# Designing a nanobody against LexA repressor 1

The target is LexA repressor 1: MKLNEKIRNLRENLKLSQEELAVKVGYKDRTSIAKIEAGKIDPPRSKLIKIANALQVTPVELLGYSSEDNTKNYSRVLMRAQDELSPDDFEQIENMAKYFLDKKSKESK

The starting nanobody, numbered sequentially rather than by an antibody scheme: EVQLVESGGGLVQPGGSLRLSCAASGYPFSLLTMGWYRQAPGKGREFVAAILPADITAYADSVKGRFTISRDNSKNTVYLQMNSLRAEDTAVYYCAALKEGPKLSLYWGQGTQVTVSS

Structure prediction before any mutation:
């Protein structure tokens, strides 16, 4: 799931309007939240932290990383890379991902 | 965008140690996946090690147990501690950063030479 889609889903799960989220993170109105959720702009660095806090997650969790499921973390990165990176860059991410996908969590096997 | 500057390469004897550094700027460092790749003369680029957000690490089999990747978020820097170096570790080492924004972006440093020789 892309960052902008995750922001929208978390906001909706919390029953927050775009205006309410905007106020919580220090925007004047919902316009910047709407653009962020549509993928039209990246949140500024400082606002990304505030967005995560307002959505009751850490910035790392907002990116979709889980300490409990390394296979899910790596598979998600790999699927995005296949769609979004050049063939040469995807090859490098694929080479990285195989070492994470082959690595078992401390609680499995 | 993200800019990467490697340092710490050099000449070292077999069995020696070296620590590479890569400073990153242009994005919150704790949200980057940082990695090291290497390329020996006449060979393709090879994955060495990576550290994801939440400090999840992995290593290529050829370096596991000898190399350690770490990061210092206060210095925006990733490190590769290389111990028990061998001649086959001789390569240009490249820092890489994966930015997971609305678009995925992969950034590369210019490389630093590591030479393991008697």
């Amino acid at each position: 799931m892309k960052l902008n889609e995750k922001i929208r889903n978390l906001r909706e799960n919390l029953k927050l309007s775009q205006e309410e989220l905007a106020v919580k993170v220090g925007y004047k109105d919902r316009t910047s939240i709407a653009k962020i959720e549509a993928g039209k702009i990246d949140p500024p660095r400082s606002k990304l932290i505030k967005i995560a806090n307002a959505l009751q997650v850490t910035p790392v969790e907002l990116l979709g990383y889980s300490s409990e499921d390394n296979t899910k973390n790596y598979s998600r990165v790999l699927m995005r890379a296949q769609d979004e990176l050049s063939p040469d860059d995807f090859e490098q991410i694929e080479n990285m991902a195989k070492y994470f996908l082959d690595k078992k969590s401390k609680e499995s096997k | 965008e993200v800019q990467l500057v490697e340092s710490g390469g050099g000449l070292v004897q077999p069995g020696g140690s070296l620590r590479l550094s890569c400073a990153a700027s242009g994005y919150p460092f704790s949200l980057l996946t940082m990695g090291w790749y290497r390329q020996a003369p006449g060979k393709g680029r090879e994955f060495v090690a990576a550290i994801l957000p939440a400090d999840i690490t992995a290593y290529a089999d050829s370096v596991k147990g000898r190399f350690t990747i770490s990061r210092d978020n206060s210095k925006n820097t990733v490190y590769l501690q290389m111990n028990s170096l061998r001649a086959e570790d001789t390569a240009v080492y490249y820092c890489a950063a994966l930015k997971e924004g609305p678009k995925l972006s992969l950034y590369w440093g210019q490389g630093t030479q590591v030479t393991v020789s008697s």

All structures and effects here are computational, so a prediction, not an assay, decides each outcome.

Round 1. Two replacements go into the nanobody: isoleucine 56 to methionine in CDR2 and glutamate 100 to isoleucine in CDR3. Ile56 rests on the target's Phe100, while Glu100 hydrogen bonds to the target's Tyr65 and forms a salt bridge with its Arg76. The predicted effect on binding is neutral, so the starting design remains the parent sequence. The pose shifts, with Met56 still on Phe100 and Ile100 now against the target's Val77. That nonpolar contact may offset the lost polar ones.

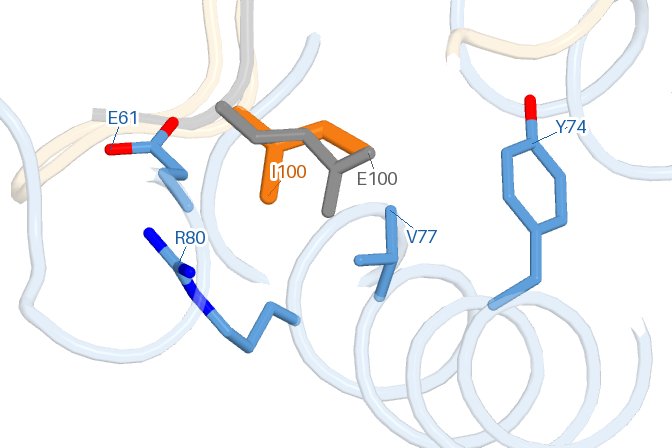
Glutamate 100 to isoleucine near the target's Tyr74, Val77 and Arg80, with the old binder laid onto the new pose, the old side chain gray, the new one orange and target residues blue. Throughout, dashed lines are the polar contacts of just the one model drawn; only those that persist from model to model count as bonds in the text.

Round 2. Glutamate 100 to leucine comes with leucine 104 to arginine. Leu104, also in CDR3, lies against the target's Arg80, Ala81, Glu84 and Leu85. Carrying both, the modelled complex appears far less stable than with the parent sequence, and they are dropped. No reliable pose emerges. Removing an acid and adding a base near the target's Arg76 and Arg80 could cause repulsion, though neither replacement is tested alone.

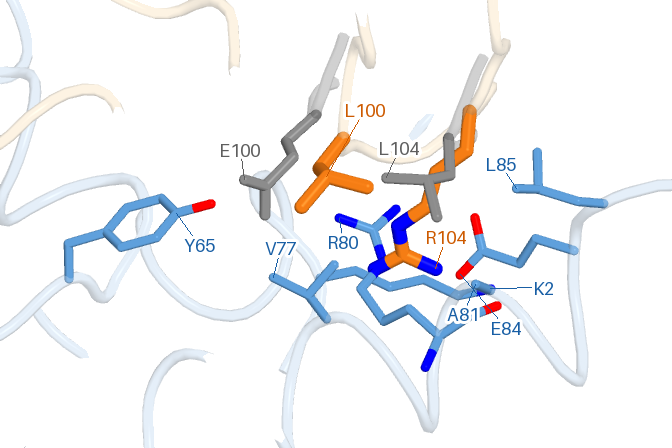
Leucine 104 to arginine and glutamate 100 to leucine, laid onto the earlier pose near the target's Tyr65, Arg80 and Glu84.

Round 3. Next come tyrosine 27 to lysine and leucine 104 to serine. Tyr27, in CDR1, only grazes the target's Arg45 and Leu48, while Leu104 covers the patch around its Ala81. The change is predicted to hurt binding and is discarded. Again the nanobody cannot be placed with confidence. Serine may be too small and polar for that patch, or lysine may be unwelcome near Arg45.

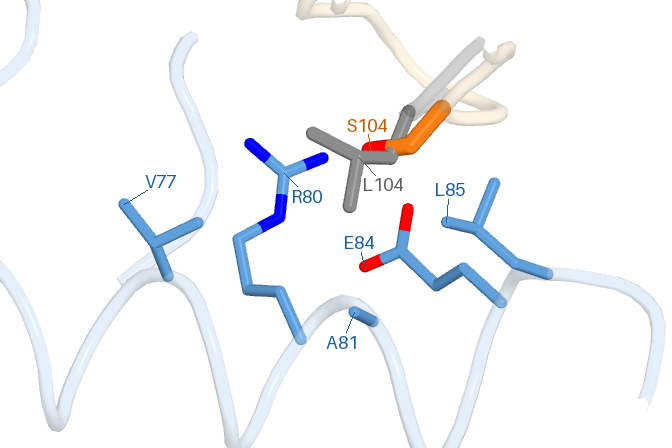
Leucine 104 to serine, laid onto the earlier pose beside the target's Arg80, Ala81, Glu84 and Leu85.

Round 4. Leucine 52 to glutamine is paired with leucine 104 to phenylalanine. Leu52, in CDR2, sits among the target's aromatic Tyr65, Tyr74 and Phe100, and Leu104 lies along its Arg80 to Leu85 stretch. The computed effect on binding is neutral, and the parent sequence stands. Gln52 keeps all three neighbors and adds a hydrogen bond to Tyr74. Phe104 keeps the leucine's contacts and also reaches the target's Val77. Both seem to fit, without a net gain.

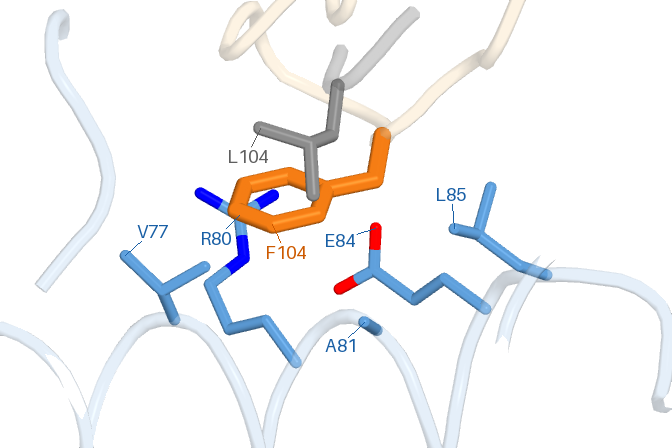
Leucine 104 to phenylalanine beside the target's Val77, Arg80, Ala81, Glu84 and Leu85.

Round 5. The replacements are tyrosine 27 to phenylalanine and proline 53 to leucine. Tyr27 has little contact with the target, while Pro53 in CDR2 touches the target's Val60 and Tyr65. With this pair, the predicted complex appears as stable as before, and neither is kept. Phe27 settles against the target's Arg45, and Leu53 meets the same partners as the proline, probably an even trade of nonpolar side chains.

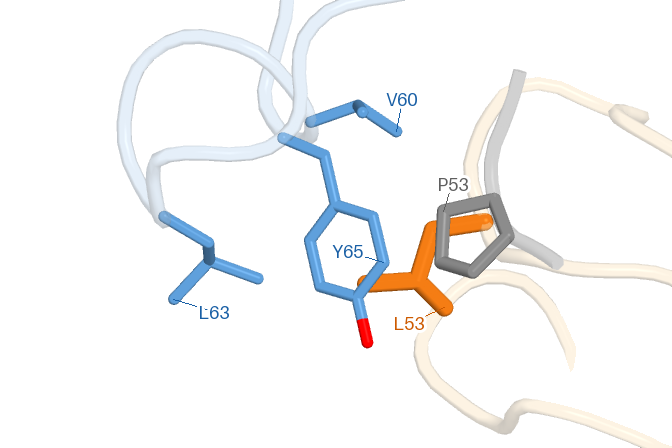
Proline 53 to leucine beside the target's Val60, Leu63 and Tyr65.

Round 6. Alanine 50 to leucine alters a CDR2 residue that faces Met96 and Phe100 on a target helix. The replacement is expected to hurt binding, so alanine stays. The variant has no dependable pose. Leucine suits these hydrophobic neighbors chemically, so the likely problem is size: where a methyl group already touches the helix, a longer side chain could push the surfaces apart.

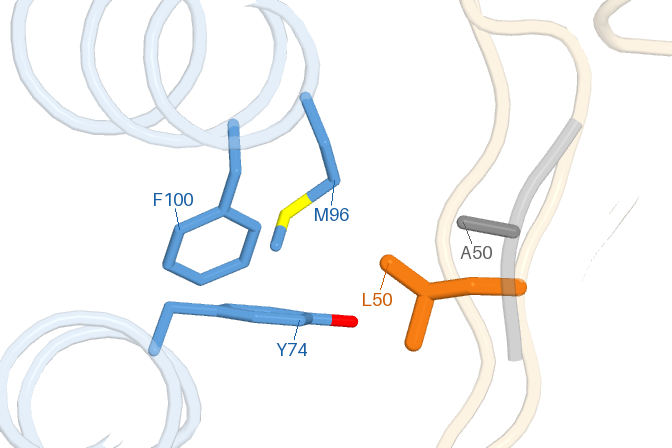
Alanine 50 to leucine near the target's Tyr74, Met96 and Phe100.

Round 7. Proline 102 to serine changes a CDR3 residue that leans on the target's Asp42 and hydrogen bonds through its backbone to the target's Arg80. The predicted effect on binding is favorable, and this becomes the parent sequence. Ser102 keeps the Arg80 bond, touches the target's Gly39, and hydrogen bonds to Asp42 through both backbone and side chain. Serine has a backbone NH and a hydroxyl, both absent in proline, which plausibly suit this acidic spot on a target loop.

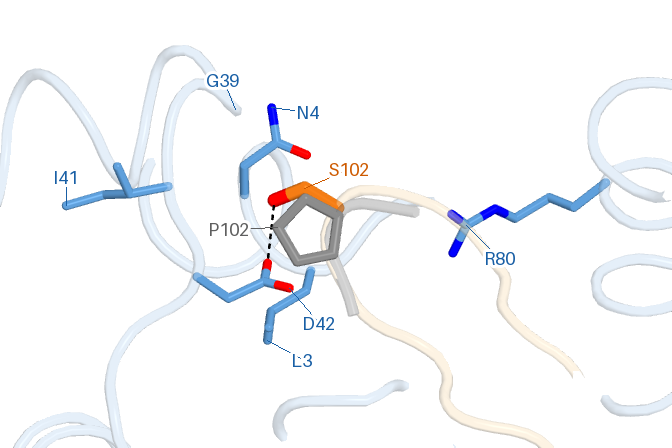
Proline 102 to serine near the target's Gly39, Asp42 and Arg80.

Round 8. Leucine 52 to aspartate puts a charge among the target's Tyr65, Tyr74 and Phe100. Carrying it, the modelled complex appears more stable, and Asp52 joins the parent sequence. It stays against Tyr65 and Phe100 and hydrogen bonds to Tyr74. The pose also shifts, moving CDR1 from the target's Arg45, Leu48 and Pro59 toward its Met1, Leu10 and Glu61. Glutamine bonded to Tyr74 in round 4 without a gain, so aspartate's charge or shorter reach may matter more than simply making the bond.

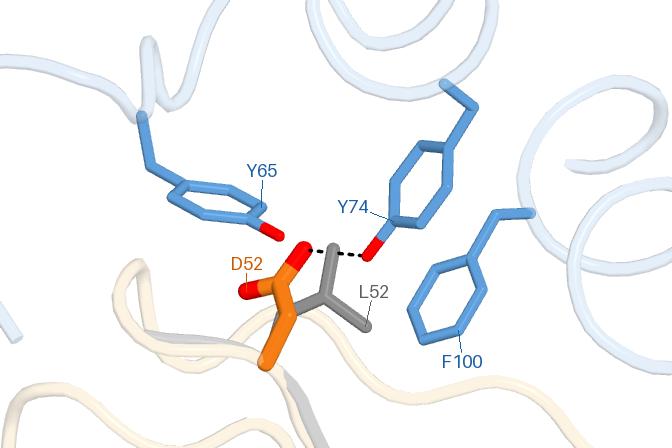
Leucine 52 to aspartate among the target's Tyr65, Tyr74 and Phe100, with the old binder laid onto the new pose.

Round 9. Leucine 104 to phenylalanine returns on its own, at the patch formed by the target's Arg80, Ala81, Glu84 and Leu85. The change is predicted to be neutral for binding, and leucine stays. The ring again adds the target's Val77, and CDR1 moves back to the target's Arg45, Leu48 and Pro59. The patch seems to accept either hydrophobic side chain, and the placement of CDR1 looks loosely defined.

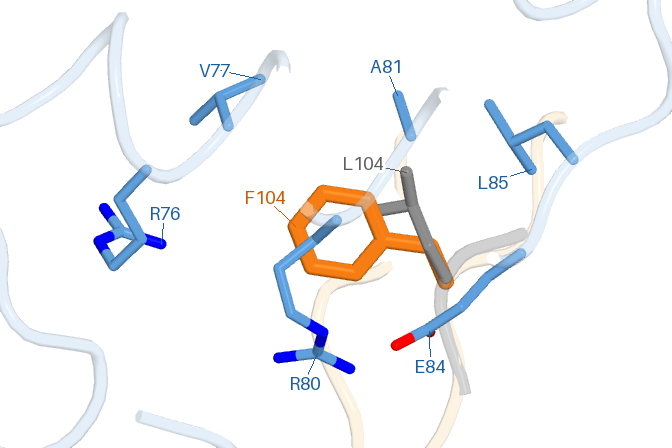
Leucine 104 to phenylalanine near the target's Val77, Arg80 and Leu85, with the old binder laid onto the new pose.

Round 10. CDR1 receives tyrosine 27 to histidine and proline 28 to asparagine. In the parent sequence, Tyr27 hydrogen bonds to the target's Glu61 and Pro28 touches its Leu10. The computed effect on binding is favorable, and both are carried forward. In the shifted pose, His27 has no lasting contact, Asn28 lies against the target's Arg45, and the nanobody's Leu31 nestles among the target's Leu48, Pro59 and Leu63. Better seating of Leu31 may help, although a similar move brought no gain in round 9, and neither replacement can be credited alone.

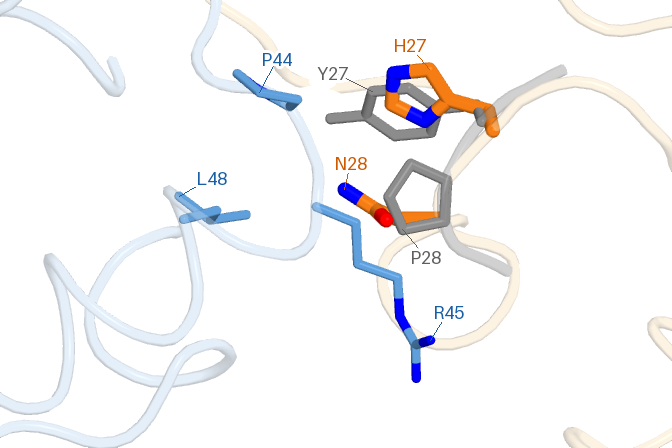
Proline 28 to asparagine and tyrosine 27 to histidine near the target's Pro44, Arg45 and Leu48, with the old binder laid onto the new pose.

Round 11. Asparagine 28 to proline and serine 102 to proline restore two starting residues. Asn28 touches the target's Arg45, and Ser102 bonds to its Asp42 and Arg80. With both prolines, the predicted complex appears about as stable, and the parent sequence is retained. Pro102 keeps the Arg80 bond but loses Asp42, while Pro28 returns to the target's Leu10 and His27 bonds to its Glu61. The rearranged contacts may compensate, which suggests that serine's advantage depends on its context.

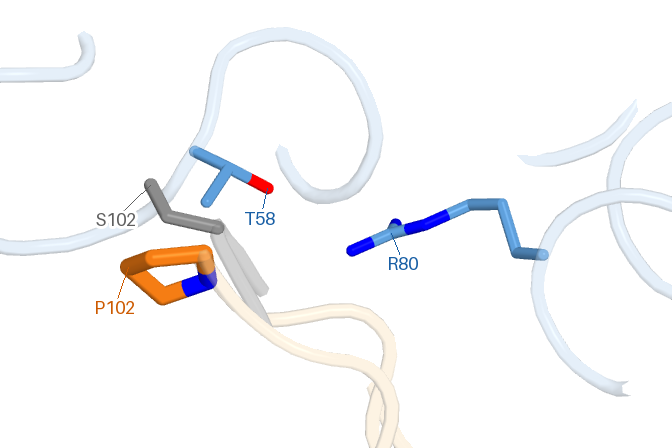
Serine 102 to proline near the target's Thr58 and Arg80, with the old binder laid onto the new pose.

Round 12. Leucine 31 to glycine is combined with leucine 98 to proline. Leu31 contacts the target's Leu48, Pro59 and Leu63, and Leu98 in CDR3 contacts its Ile93. The change is predicted to hurt binding badly and is set aside. No trustworthy pose is found. Glycine removes a hydrophobic side chain and proline could distort the base of CDR3, so either or both may be responsible.

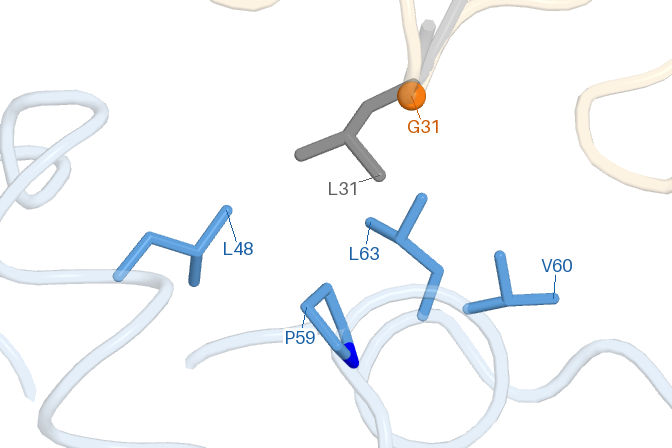
Leucine 31 to glycine, laid onto the earlier pose beside the target's Leu48, Pro59, Val60 and Leu63.

Round 13. Glutamate 100 to tyrosine replaces the nanobody's link to the target's Tyr65 and Arg76. The predicted effect on binding is unfavorable, so glutamate stays. Tyr100 still touches and hydrogen bonds to Tyr65, but the salt bridge is gone and Ser102 leaves the target's Gly39. Since isoleucine was tolerated in round 1, lost charge may be only part of the reason, with the bulky ring also fitting less well.

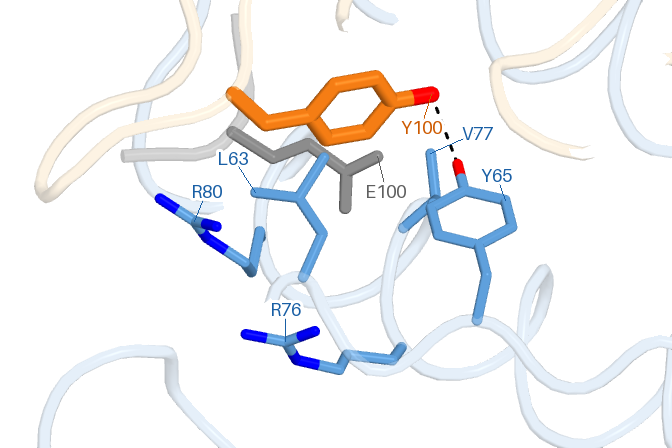
Glutamate 100 to tyrosine near the target's Tyr65, Arg76 and Arg80.

Round 14. Isoleucine 56 to methionine is now tried alone, with Ile56 touching the target's Ser67, Asn70 and Phe100. The modelled complex appears as stable as with the parent sequence, which is kept. Met56 holds on to Phe100 only, suggesting that the other two contacts contribute little.

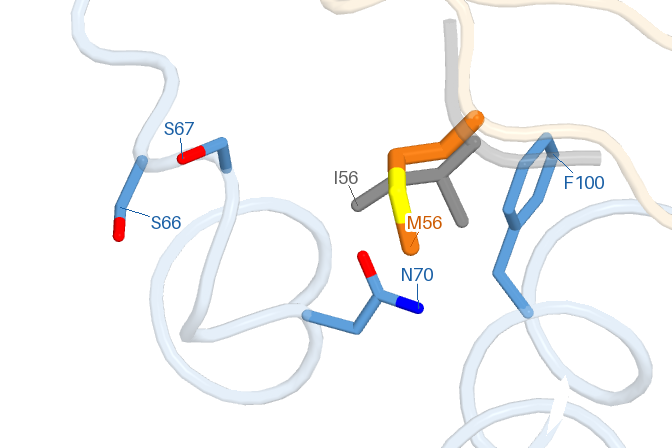
Isoleucine 56 to methionine near the target's Ser67, Asn70 and Phe100.

Round 15. Asparagine 28 to methionine changes the CDR1 residue beside the target's Arg45. The replacement is expected to be neutral for binding and is not adopted. Met28 leans on the target's Leu48 instead, so this position seems to accept polar and nonpolar side chains alike.

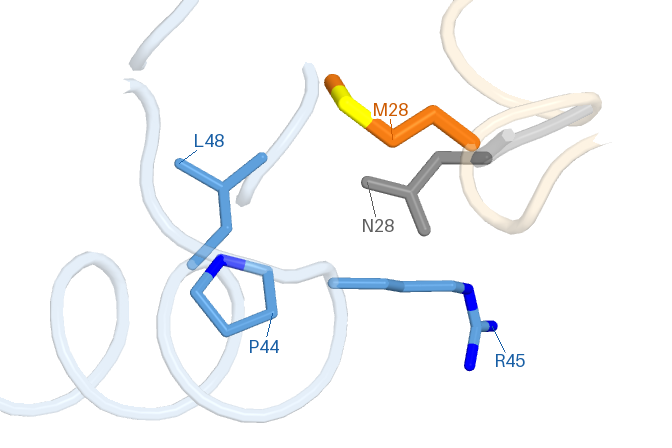
Asparagine 28 to methionine near the target's Pro44, Arg45 and Leu48.

Round 16. Lysine 103 to glutamate reverses the charge of a CDR3 residue that only brushes the target's Arg80 and Glu84. The computed effect on binding is neutral, and lysine stays. Glu103 is just as detached, which probably explains why its charge matters so little.

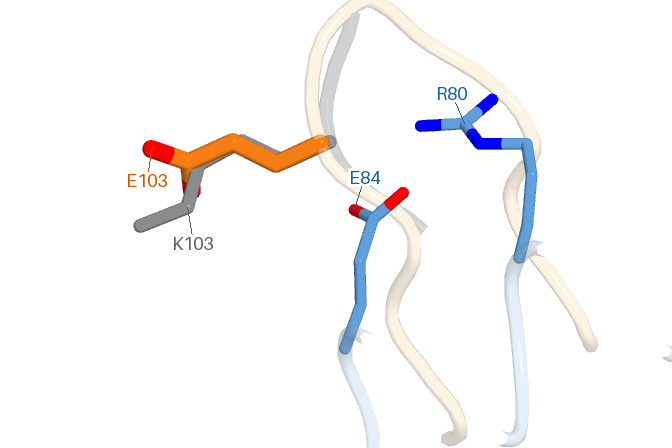
Lysine 103 to glutamate near the target's Arg80 and Glu84.

Round 17. Aspartate 52 to proline alters the residue that touches the target's Tyr65 and Phe100 and bonds to its Tyr74. Carrying proline, the predicted complex appears less stable, so aspartate stays. Pro52 touches Tyr74 and Phe100 but loses both the hydrogen bond and the Tyr65 contact. A second proline next to Pro53 may also constrain CDR2.

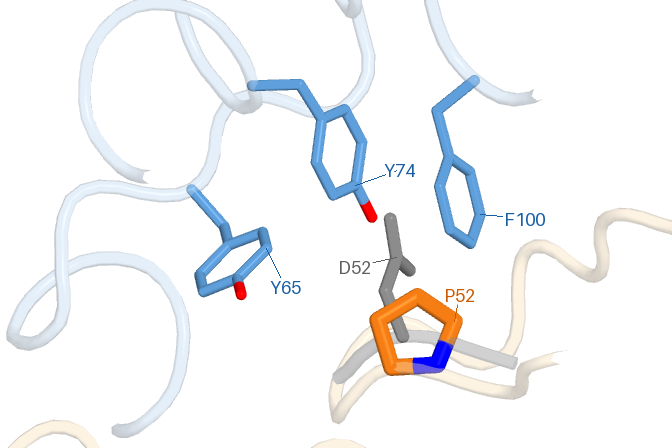
Aspartate 52 to proline among the target's Tyr65, Tyr74 and Phe100.

The best design is the one from round 10, carrying His27, Asn28, Asp52 and Ser102. It is predicted to bind far better than the starting nanobody, with moderate confidence in the modelled interface.

Its sequence is: EVQLVESGGGLVQPGGSLRLSCAASGHNFSLLTMGWYRQAPGKGREFVAAIDPADITAYADSVKGRFTISRDNSKNTVYLQMNSLRAEDTAVYYCAALKEGSKLSLYWGQGTQVTVSS

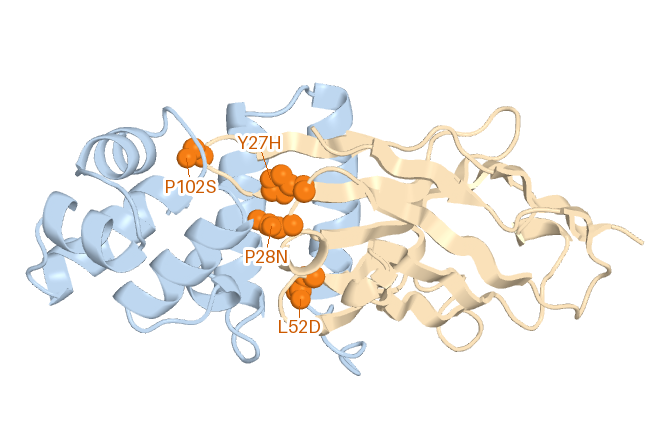
The whole final complex, with the target pale blue, the nanobody pale orange and side chains that differ from the start as orange spheres.

For this target, the predictions favor hydrophobic contact with well-placed polar partners. The nanobody's Leu31 sits on the target's Leu48, Pro59 and Leu63, and its Leu98 on the target's Ile93. Position 104 takes leucine or phenylalanine against the target's Arg80 to Leu85 stretch, while position 50 favors a small alanine against the target's Met96 and Phe100. The framework's Tyr37, Phe47 and Trp108 also meet that end of the target, though they are never varied.

Among polar residues, the predictions favor aspartate at 52 for the target's Tyr74 and, depending on context, serine at 102 for its Asp42. Glutamate at 100 is worth keeping for the target's Tyr65 and Arg76, although it does not appear indispensable. Positions 28, 56 and 103 tolerate the alternatives tried.

The clearest replacements to avoid are leucine at 50, proline at 52 and tyrosine at 100, each predicted to weaken binding on its own. Arginine or serine at 104, glycine at 31 and proline at 98 also warrant caution, though the evidence against them comes only from paired replacements.